Designing a nanobody against a sugar ABC transporter permease

The target was a Pseudonocardiaceae sugar ABC transporter permease, or possibly one domain of it: MNDWAHDLVRRMCDQVDETEAAAGERCPLYLHNGHWRTSARGSWTGGFWAGLLTLRALATGTGDVAPARDRLDVWADADTVLRGMIFWYGSGAERLGLIAPRSSTAKVADSLASGFDPELGAIPWGTALAADGPPVRADGAAGAVPLLDAHGHRDIARHHRDAHSRLDPDWPRGKAWLLLTDPRTDRNVSTEDSSALAIAAVALLKAGRREEGERLLRTLPEGAEYDGMTGLKVVWGDFFTFLGAAIVTGLVLPDAW

The starting nanobody was: EVQLVESGGGLVKPGGSLRLSCAASGFSISDYVMAWFRQAPGKEREFVSAITRDGSTYYARSVKGRFTISRDNAKNSLYLQMNSLRAEDTAVYYCAATPVSLSVEDEDMYLYWGQGTLVTVSS

Modelled complex:
């Protein structure tokens, strides 16, 4: 009954192979007109690349995730709430037993918790990836909430989630992050942005809304693309597409990420 | 061939103003997030300002209220109006472009870069 999802897993494994060949030891960020943009540090997105390698290793039984995971440590001391996104999505191989736990994952979770601002009810954005703007922004919830929860900071995680649940972003990715972080908000993610739809599909699957999540995942074009930009694919779109298929096929449990 | 060419840099006294321009060729800026970065001698390059495809603007904390980014898609050009200049604004200013509307302050996301134009703020 899941032939489409097993086919999607196979296609995503092939995509990861191609991306890895193009990126080498660098972190892929996005594909534009047939060419991968890569960086040494991975920016806020490096965790998704480690996550993709983890999913491929689970699906194929081979591959070495440790180098990509360990490169994320350049962000361990950065003053940004986006360490939650980097280290939650980048630590799946540790949680799933493919590699030994890294002390930096727990240290980042503790460091984030220590930055909680009771007046905001949240951990503020930080300065390392700063543009001027609100200290609480939609991107700041994803990853941080489950990372904090998994590392003994449940009260802080709950406050951080609740502060972000009050946001009303007008862009699709922001809505998708909030749905993923707190499905009680029940946001309508309707858009041409395939990466936002992939995030929303995973959010629905994790919330037990399986038919809705599968339907969204099946409507995605081949791989997730950032709509409105011809030939653009983004690494987080690929991650959530692969994760969605992995949940549907049972390769991972919904709470693995 | 894609090019971004900055102009308008120069020497200015503290409190003064300059307007930087960036002319793009080989692509349409209307499809891109456009940004300014700067690099002072001996320092890492840092984000200054960005403008997204829909016209939303972003500024580093150190320049907000003093600098204004704008774009003219018909002229395929990006601008930075710099007012109330300070000695710490002395740097080479770079124009940059990315197709991805994300963390606009992260230089790793930018695909195309200009050669830079020098701004010196000195008494």
């Amino acid at each position: 009954m899941n032939d489409w999802a097993h086919d999607l897993v196979r296609r995503m494994c092939d995509q990861v192979d191609e991306t890895e060949a193009a990126a080498g030891e660098r972190c892929p960020l996005y594909l534009h007109n047939g060419h991968w943009r890569t960086s040494a540090r991975g920016s806020w997105t490096g965790g998704f690349w480690a996550g993709l390698l983890t999913l491929r290793a689970l699906a194929t039984g081979t591959g070495d995730v440790a180098p990509a995971r360990d490169r994320l440590d350049v962000w361990a001391d950065a003053d940004t709430v986006l360490r939650g996104m980097i280290f939650w999505y980048g630590s799946g191989a540790e949680r799933l037993g493919l590699i030994a736990p890294r002390s930096s994952t727990a240290k980042v979770a503790d460091s984030l918790a220590s930055g909680f601002d009771p007046e905001l009810g949240a951990i503020p954005w930080g300065t390392a990836l700063a543009a001027d703007g609100p200290p609480v922004r939609a991107d700041g919830a994803a990853g941080a909430v489950p990372l904090l929860d998994a590392h003994g900071h449940r009260d802080i995680a709950r406050h951080h989630r609740d502060a972000h649940s009050r946001l009303d972003p007008d862009w699709p990715r922001g809505k998708a992050w909030l749905l993923l972080t707190d499905p009680r908000t029940d946001r309508n993610v309707s858009t041409e942005d395939s990466s936002a739809l992939a995030i929303a599909a995973v959010a629905l699957l994790k919330a037990g809304r399986r038919e809705e999540g599968e339907r969204l995942l099946r409507t995605l074009p081949e791989g997730a693309e950032y709509d409105g930009m011809t030939g653009l694919k983004v690494v987080w779109g690929d991650f959530f597409t692969f994760l969605g298929a992995a949940i549907v096929t049972g390769l991972v449990l919904p709470d693995a990420w | 061939e894609v090019q971004l060419v900055e102009s308008g840099g120069g020497l200015v006294k503290p409190g003064g103003s300059l307007r930087l321009s960036c002319a793009a060729s080989g692509f349409s800026i209307s499809d891109y997030v456009m940004a300014w970065f700067r690099q002072a001698p001996g320092k890492e390059r840092e984000f200054v300002s960005a403008i997204t495809r829909d016209g939303s603007t972003y500024y580093a904390r150190s320049v907000k209220g003093r600098f204004t980014i704008s774009r003219d898609n018909a002229k395929n050009s990006l601008y930075l109006q710099m007012n109330s200049l300070r000695a710490e604004d002395t740097a080479v200013y770079y124009c940059a472009a990315t197709p991805v509307s994300l963390s606009v302050e992260d230089e790793d996301m930018y695909l195309y870069w200009g050669q830079g134009t020098l701004v010196t703020v000195s008494s």

The nanobody approached mainly through its CDR3 loop, which met the target's strand residues Leu29, Tyr30, His32, Arg37 and Ser39, loop residues including Ser43, Trp44, Met229 and Leu232, and helical Trp236. Nanobody framework residue Lys64 added a salt bridge to target Asp132. Numbering runs sequentially along each chain, without an antibody scheme. All structures and binding outcomes here were computed, not measured.

Step 1. Pro99Met + Met109Asp, both in CDR3, gave a predicted loss against the starting design. Met109 had packed against target Leu29, Tyr30 and Trp44, with a backbone hydrogen bond to Tyr30, whereas aspartate only grazed Leu29 and Ser43. Met99 kept proline's contacts with target Tyr30, His32 and Met229 but lost Leu232. A carboxylate probably suited this nonpolar patch poorly, although the substitutions were not tested separately.

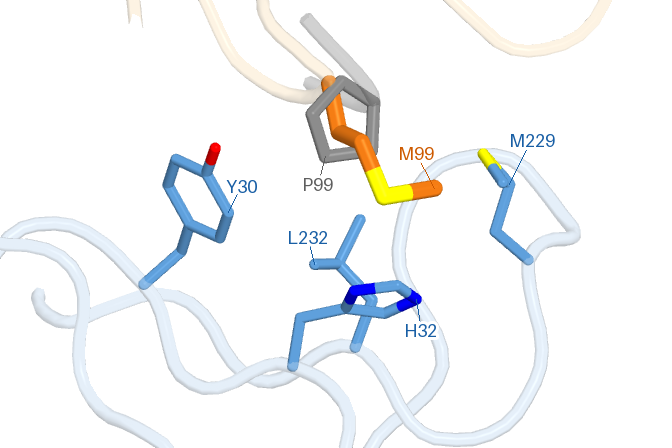
Pro99Met is shown with the old side chain in gray, the new in orange, and target Tyr30, His32, Met229 and Leu232 in blue. Only one of the repeated predictions is pictured each time, with dashes for its possible hydrogen bonds; the text counts only contacts that most of the models share.

Step 2. Val100Tyr, in CDR3, made the modelled interaction much weaker. Valine had rested against target Tyr30 and Leu232; tyrosine kept Tyr30 and exchanged Leu232 for Val234 and Trp236. The contacts alone did not explain the loss.

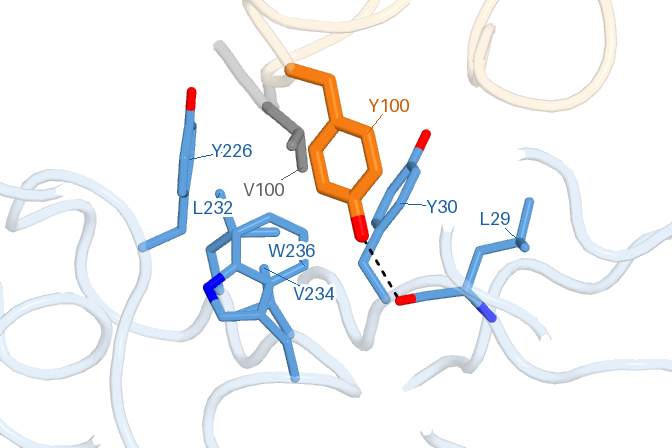
Val100Tyr is shown among target Tyr30, Leu232, Val234 and Trp236.

Step 3. Tyr32Arg + Tyr110Arg, in CDR1 and CDR3 respectively, was predicted to be severely damaging. Tyr32 had only brushed target His32, while Tyr110 had made a backbone hydrogen bond to target Arg37. The variant could not be placed reliably, so repulsion from Arg37 remained only a conjecture.

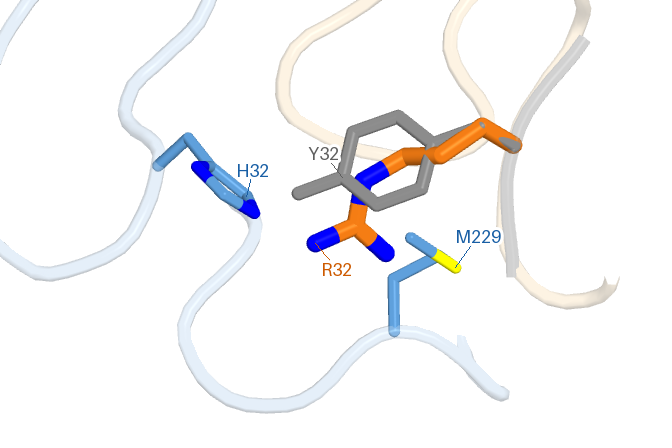
Tyr32Arg is overlaid on the earlier pose beside target His32 and Met229.

Step 4. With Pro99Phe, predicted affinity decreased sharply. Proline had nestled against target Tyr30, His32, Met229 and Leu232, and no dependable binding arrangement emerged with phenylalanine. Proline's ring restricts the backbone, so its removal may have disturbed the shape of CDR3.

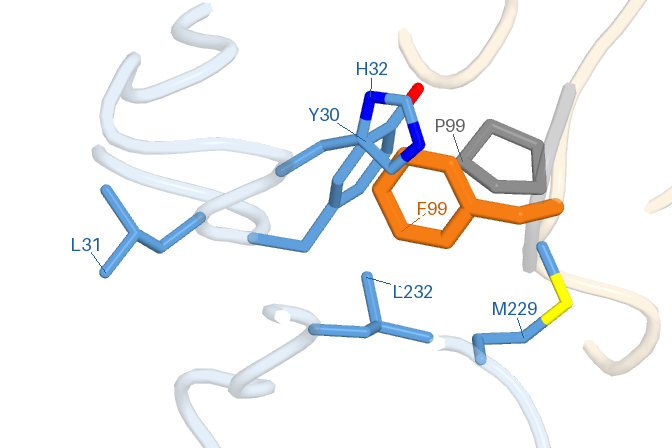
Pro99Phe is superimposed on the earlier pose with target Tyr30, His32, Met229 and Leu232.

Step 5. Pro99Val produced a large predicted loss. Valine retained target Tyr30, Met229 and Leu232 but lost His32, and a new hydrogen bond from nanobody Ser101 to target Tyr226 did not compensate. Since valine is close to proline in size, bulk seemed less important than backbone shape.

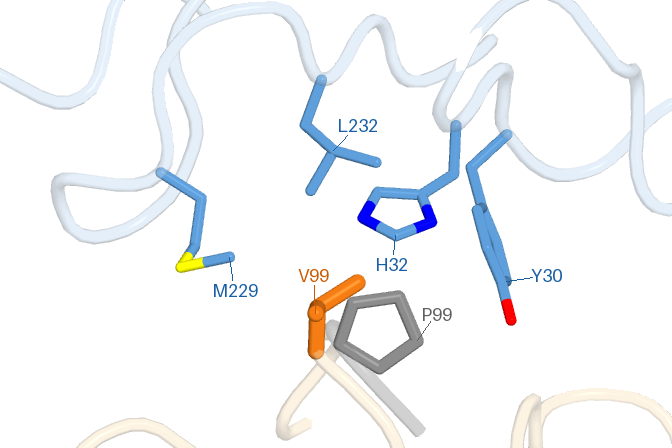
Pro99Val is drawn with target Tyr30, His32, Met229 and Leu232.

Step 6. Thr98Gly, in CDR3, was expected to reduce affinity. Threonine had hydrogen-bonded to target Tyr30, whereas glycine made no consistent contact. The missing bond, a looser backbone, or both could have been responsible.

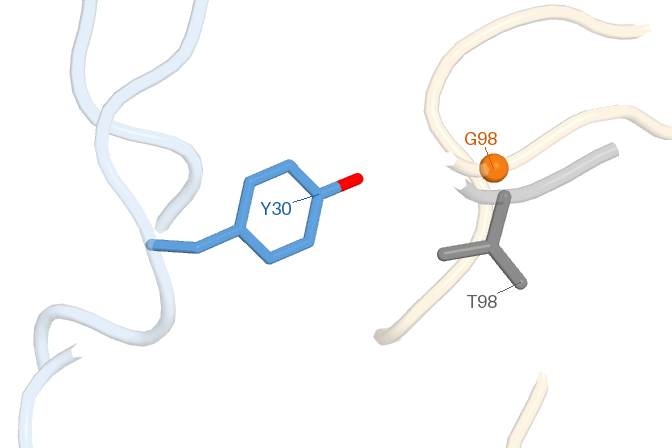
Thr98Gly is shown beside target Tyr30.

Step 7. Glu105Ile + Glu107Trp, both in CDR3, was predicted to be tolerated, with no clear advantage. Glu105 had touched target Ala130, and isoleucine extended that packing to Leu129 and Ala131. Glu107 had skimmed target Arg37, while tryptophan found no lasting partner. The broader packing brought no net benefit, and the pair was not kept.

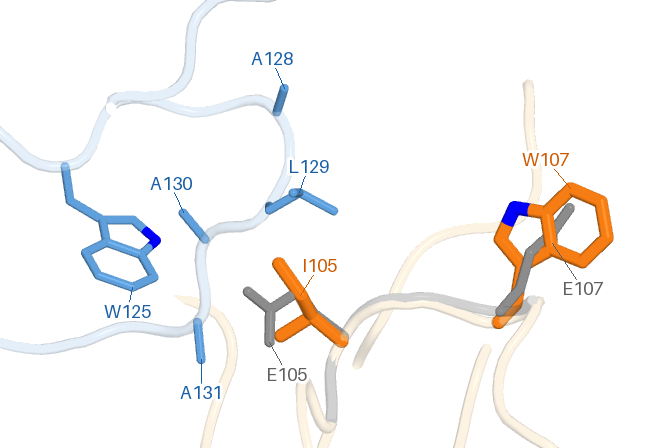
Glu105Ile + Glu107Trp is shown with target Trp125, Leu129, Ala130 and Ala131.

Step 8. Tyr59Phe + Pro99Ile greatly weakened the modelled interaction. At CDR2 position 59, either ring only grazed target Asp132, and isoleucine met the same target residues as proline had. Contacts therefore offered no explanation, though the result again fitted a need for proline's geometry. The starting design remained the current lead.

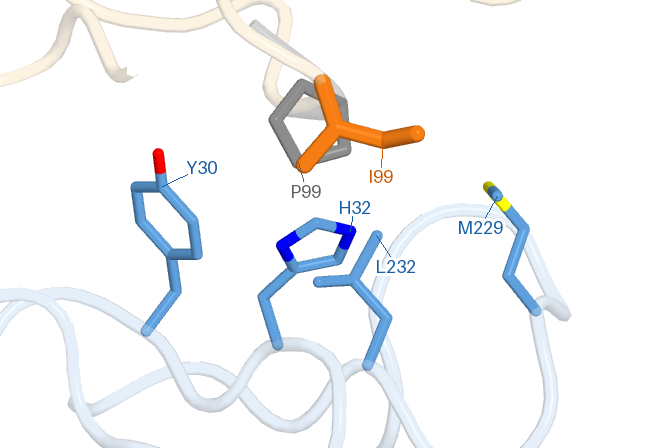
Pro99Ile is shown against target Tyr30, His32, Met229 and Leu232.

Step 9. Asp54Ser + Met109Trp gave a predicted gain and became the current lead. Tryptophan preserved methionine's contacts with target Leu29, Tyr30 and Trp44, added packing against Ser43, Thr45 and Trp236, and hydrogen-bonded to Ser43. Its indole offers a broad nonpolar face and an NH donor, a plausible match for aromatic and hydroxyl-bearing neighbours. Neither residue at CDR2 position 54 engaged the target consistently, but the paired change left the individual contributions unresolved.

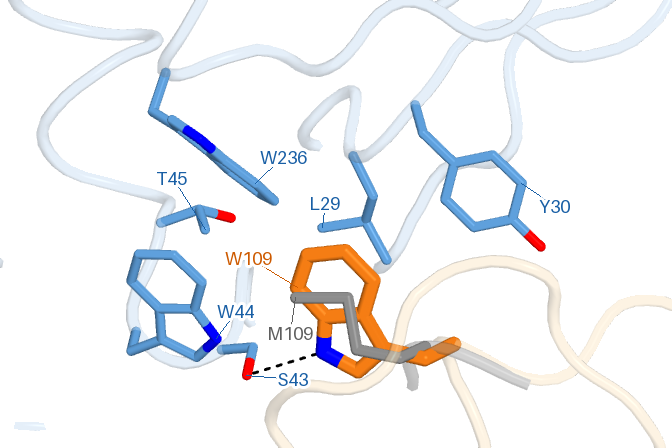
Met109Trp is shown among target Leu29, Tyr30, Ser43, Trp44, Thr45 and Trp236.

Step 10. Leu102Met, in CDR3, left predicted affinity essentially unchanged and was not kept. In the current lead, leucine lay against target Trp44 and Arg173; methionine retained only Trp44. Packing against Arg173 from this position apparently mattered little.

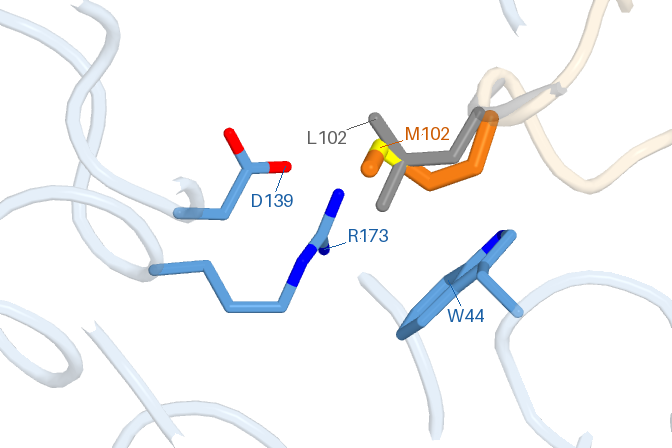
Leu102Met is drawn with target Trp44, Asp139 and Arg173.

Step 11. Trp109Phe decreased predicted affinity. Phenylalanine still met target Leu29, Tyr30 and Ser43, but gave up Trp44, Thr45, Trp236 and the hydrogen bond to Ser43. This single substitution supported a role for tryptophan itself, probably through its larger ring and NH group.

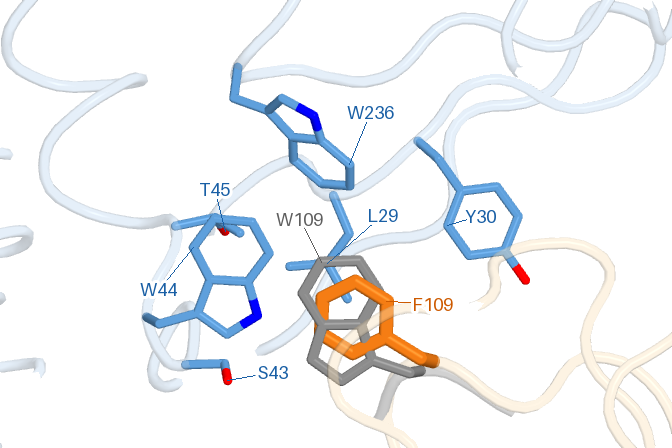
Trp109Phe is shown with target Leu29, Tyr30, Ser43, Trp44, Thr45 and Trp236.

Step 12. Pro99Trp + Leu111His, both in CDR3, brought a large predicted loss. Pro99 had contacted target Tyr30, His32 and Leu232, and Leu111 had also leaned on His32. The variant's placement was too uncertain to interpret. The loss echoed the other proline replacements, leaving the effect of His111 unknown.

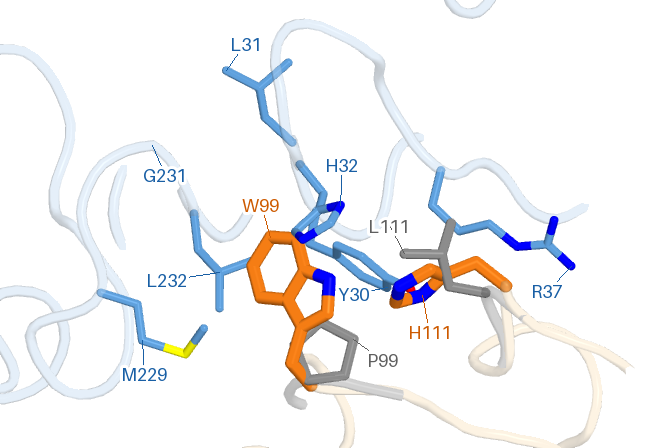
Pro99Trp + Leu111His is overlaid on the earlier pose near target Tyr30, His32, Arg37 and Leu232.

Step 13. Leu102Gly was predicted to be advantageous and was carried forward. Leucine's packing against target Trp44 and Arg173 gave way to a backbone hydrogen bond to Trp44. Nanobody Val100 gained contact with target Leu232 and Val234, while nanobody Ser103 lost its hydrogen bond to Trp44. Glycine may have let the loop settle in a way that leucine and methionine did not.

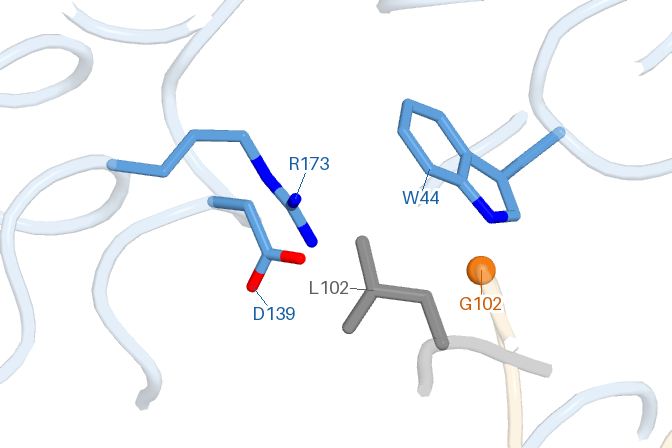
Leu102Gly is shown beside target Trp44, Asp139 and Arg173.

Step 14. Tyr112Arg, in CDR3, left the modelled interaction about as strong as before and was not adopted. Both side chains only brushed target His32, consistent with a peripheral position.

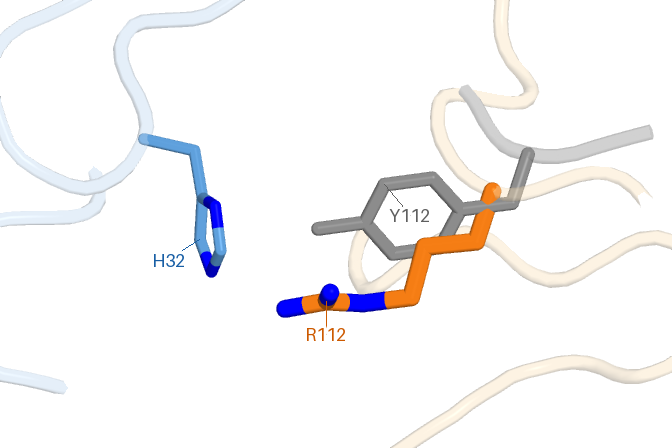
Tyr112Arg is drawn next to target His32.

Step 15. Ser103Ile, in CDR3, was expected to enhance affinity and joined the current lead. Serine had scarcely reached target Trp44 and Leu129; isoleucine packed against both, plus Leu82, Trp125 and Asp139, probably filling a largely hydrophobic recess. Nanobody Tyr59 gained a backbone hydrogen bond and Arg61 a salt bridge with target Asp132, and nanobody Ser101 formed a backbone hydrogen bond to target Arg173. Gly102 lost its bond to target Trp44 and Val100 its contact with target Tyr226, suggesting a wider adjustment.

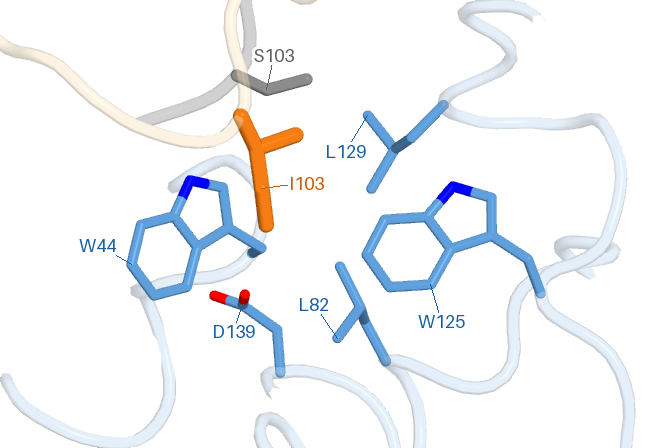
Ser103Ile is shown among target Trp44, Leu82, Trp125, Leu129 and Asp139.

The best design overall carried Asp54Ser + Leu102Gly + Ser103Ile + Met109Trp, with a confidently modelled interface and a large predicted gain over the start. Its sequence was: EVQLVESGGGLVKPGGSLRLSCAASGFSISDYVMAWFRQAPGKEREFVSAITRSGSTYYARSVKGRFTISRDNAKNSLYLQMNSLRAEDTAVYYCAATPVSGIVEDEDWYLYWGQGTLVTVSS

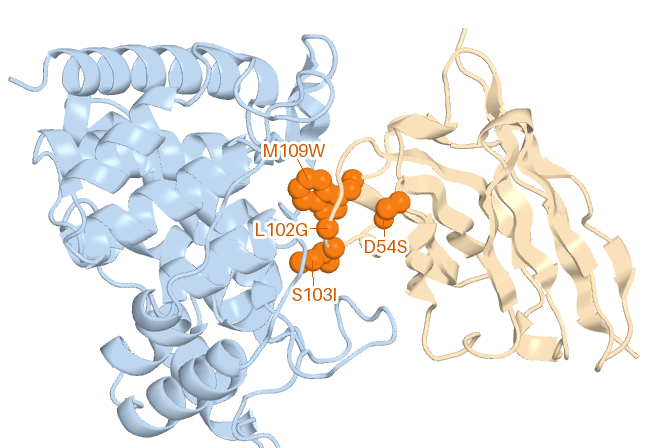
The final complex is shown with the target in pale blue, the nanobody in pale orange, and the substituted side chains as orange spheres.

For this target, the predictions favored a CDR3 with tryptophan at 109, spanning target Tyr30, Trp44 and Trp236 while bonding to Ser43, and hydrophobic isoleucine at 103, against target Trp44, Leu82, Trp125 and Leu129. They preferred rigid proline at 99 and flexible glycine at 102, with hydrogen-bonding threonine at 98 and compact valine at 100. Basic framework residues Arg61 and Lys64 paired with target Asp132, although neither was varied.

The predictions argued against replacing nanobody Pro99, putting tyrosine at 100, removing the side chain at 98, or shrinking Trp109 to phenylalanine. Aspartate at 109 and arginines at 32 and 110 were disfavored too, though tested only in combinations. The substitutions tried at 105, 107 and 112 offered no predicted advantage.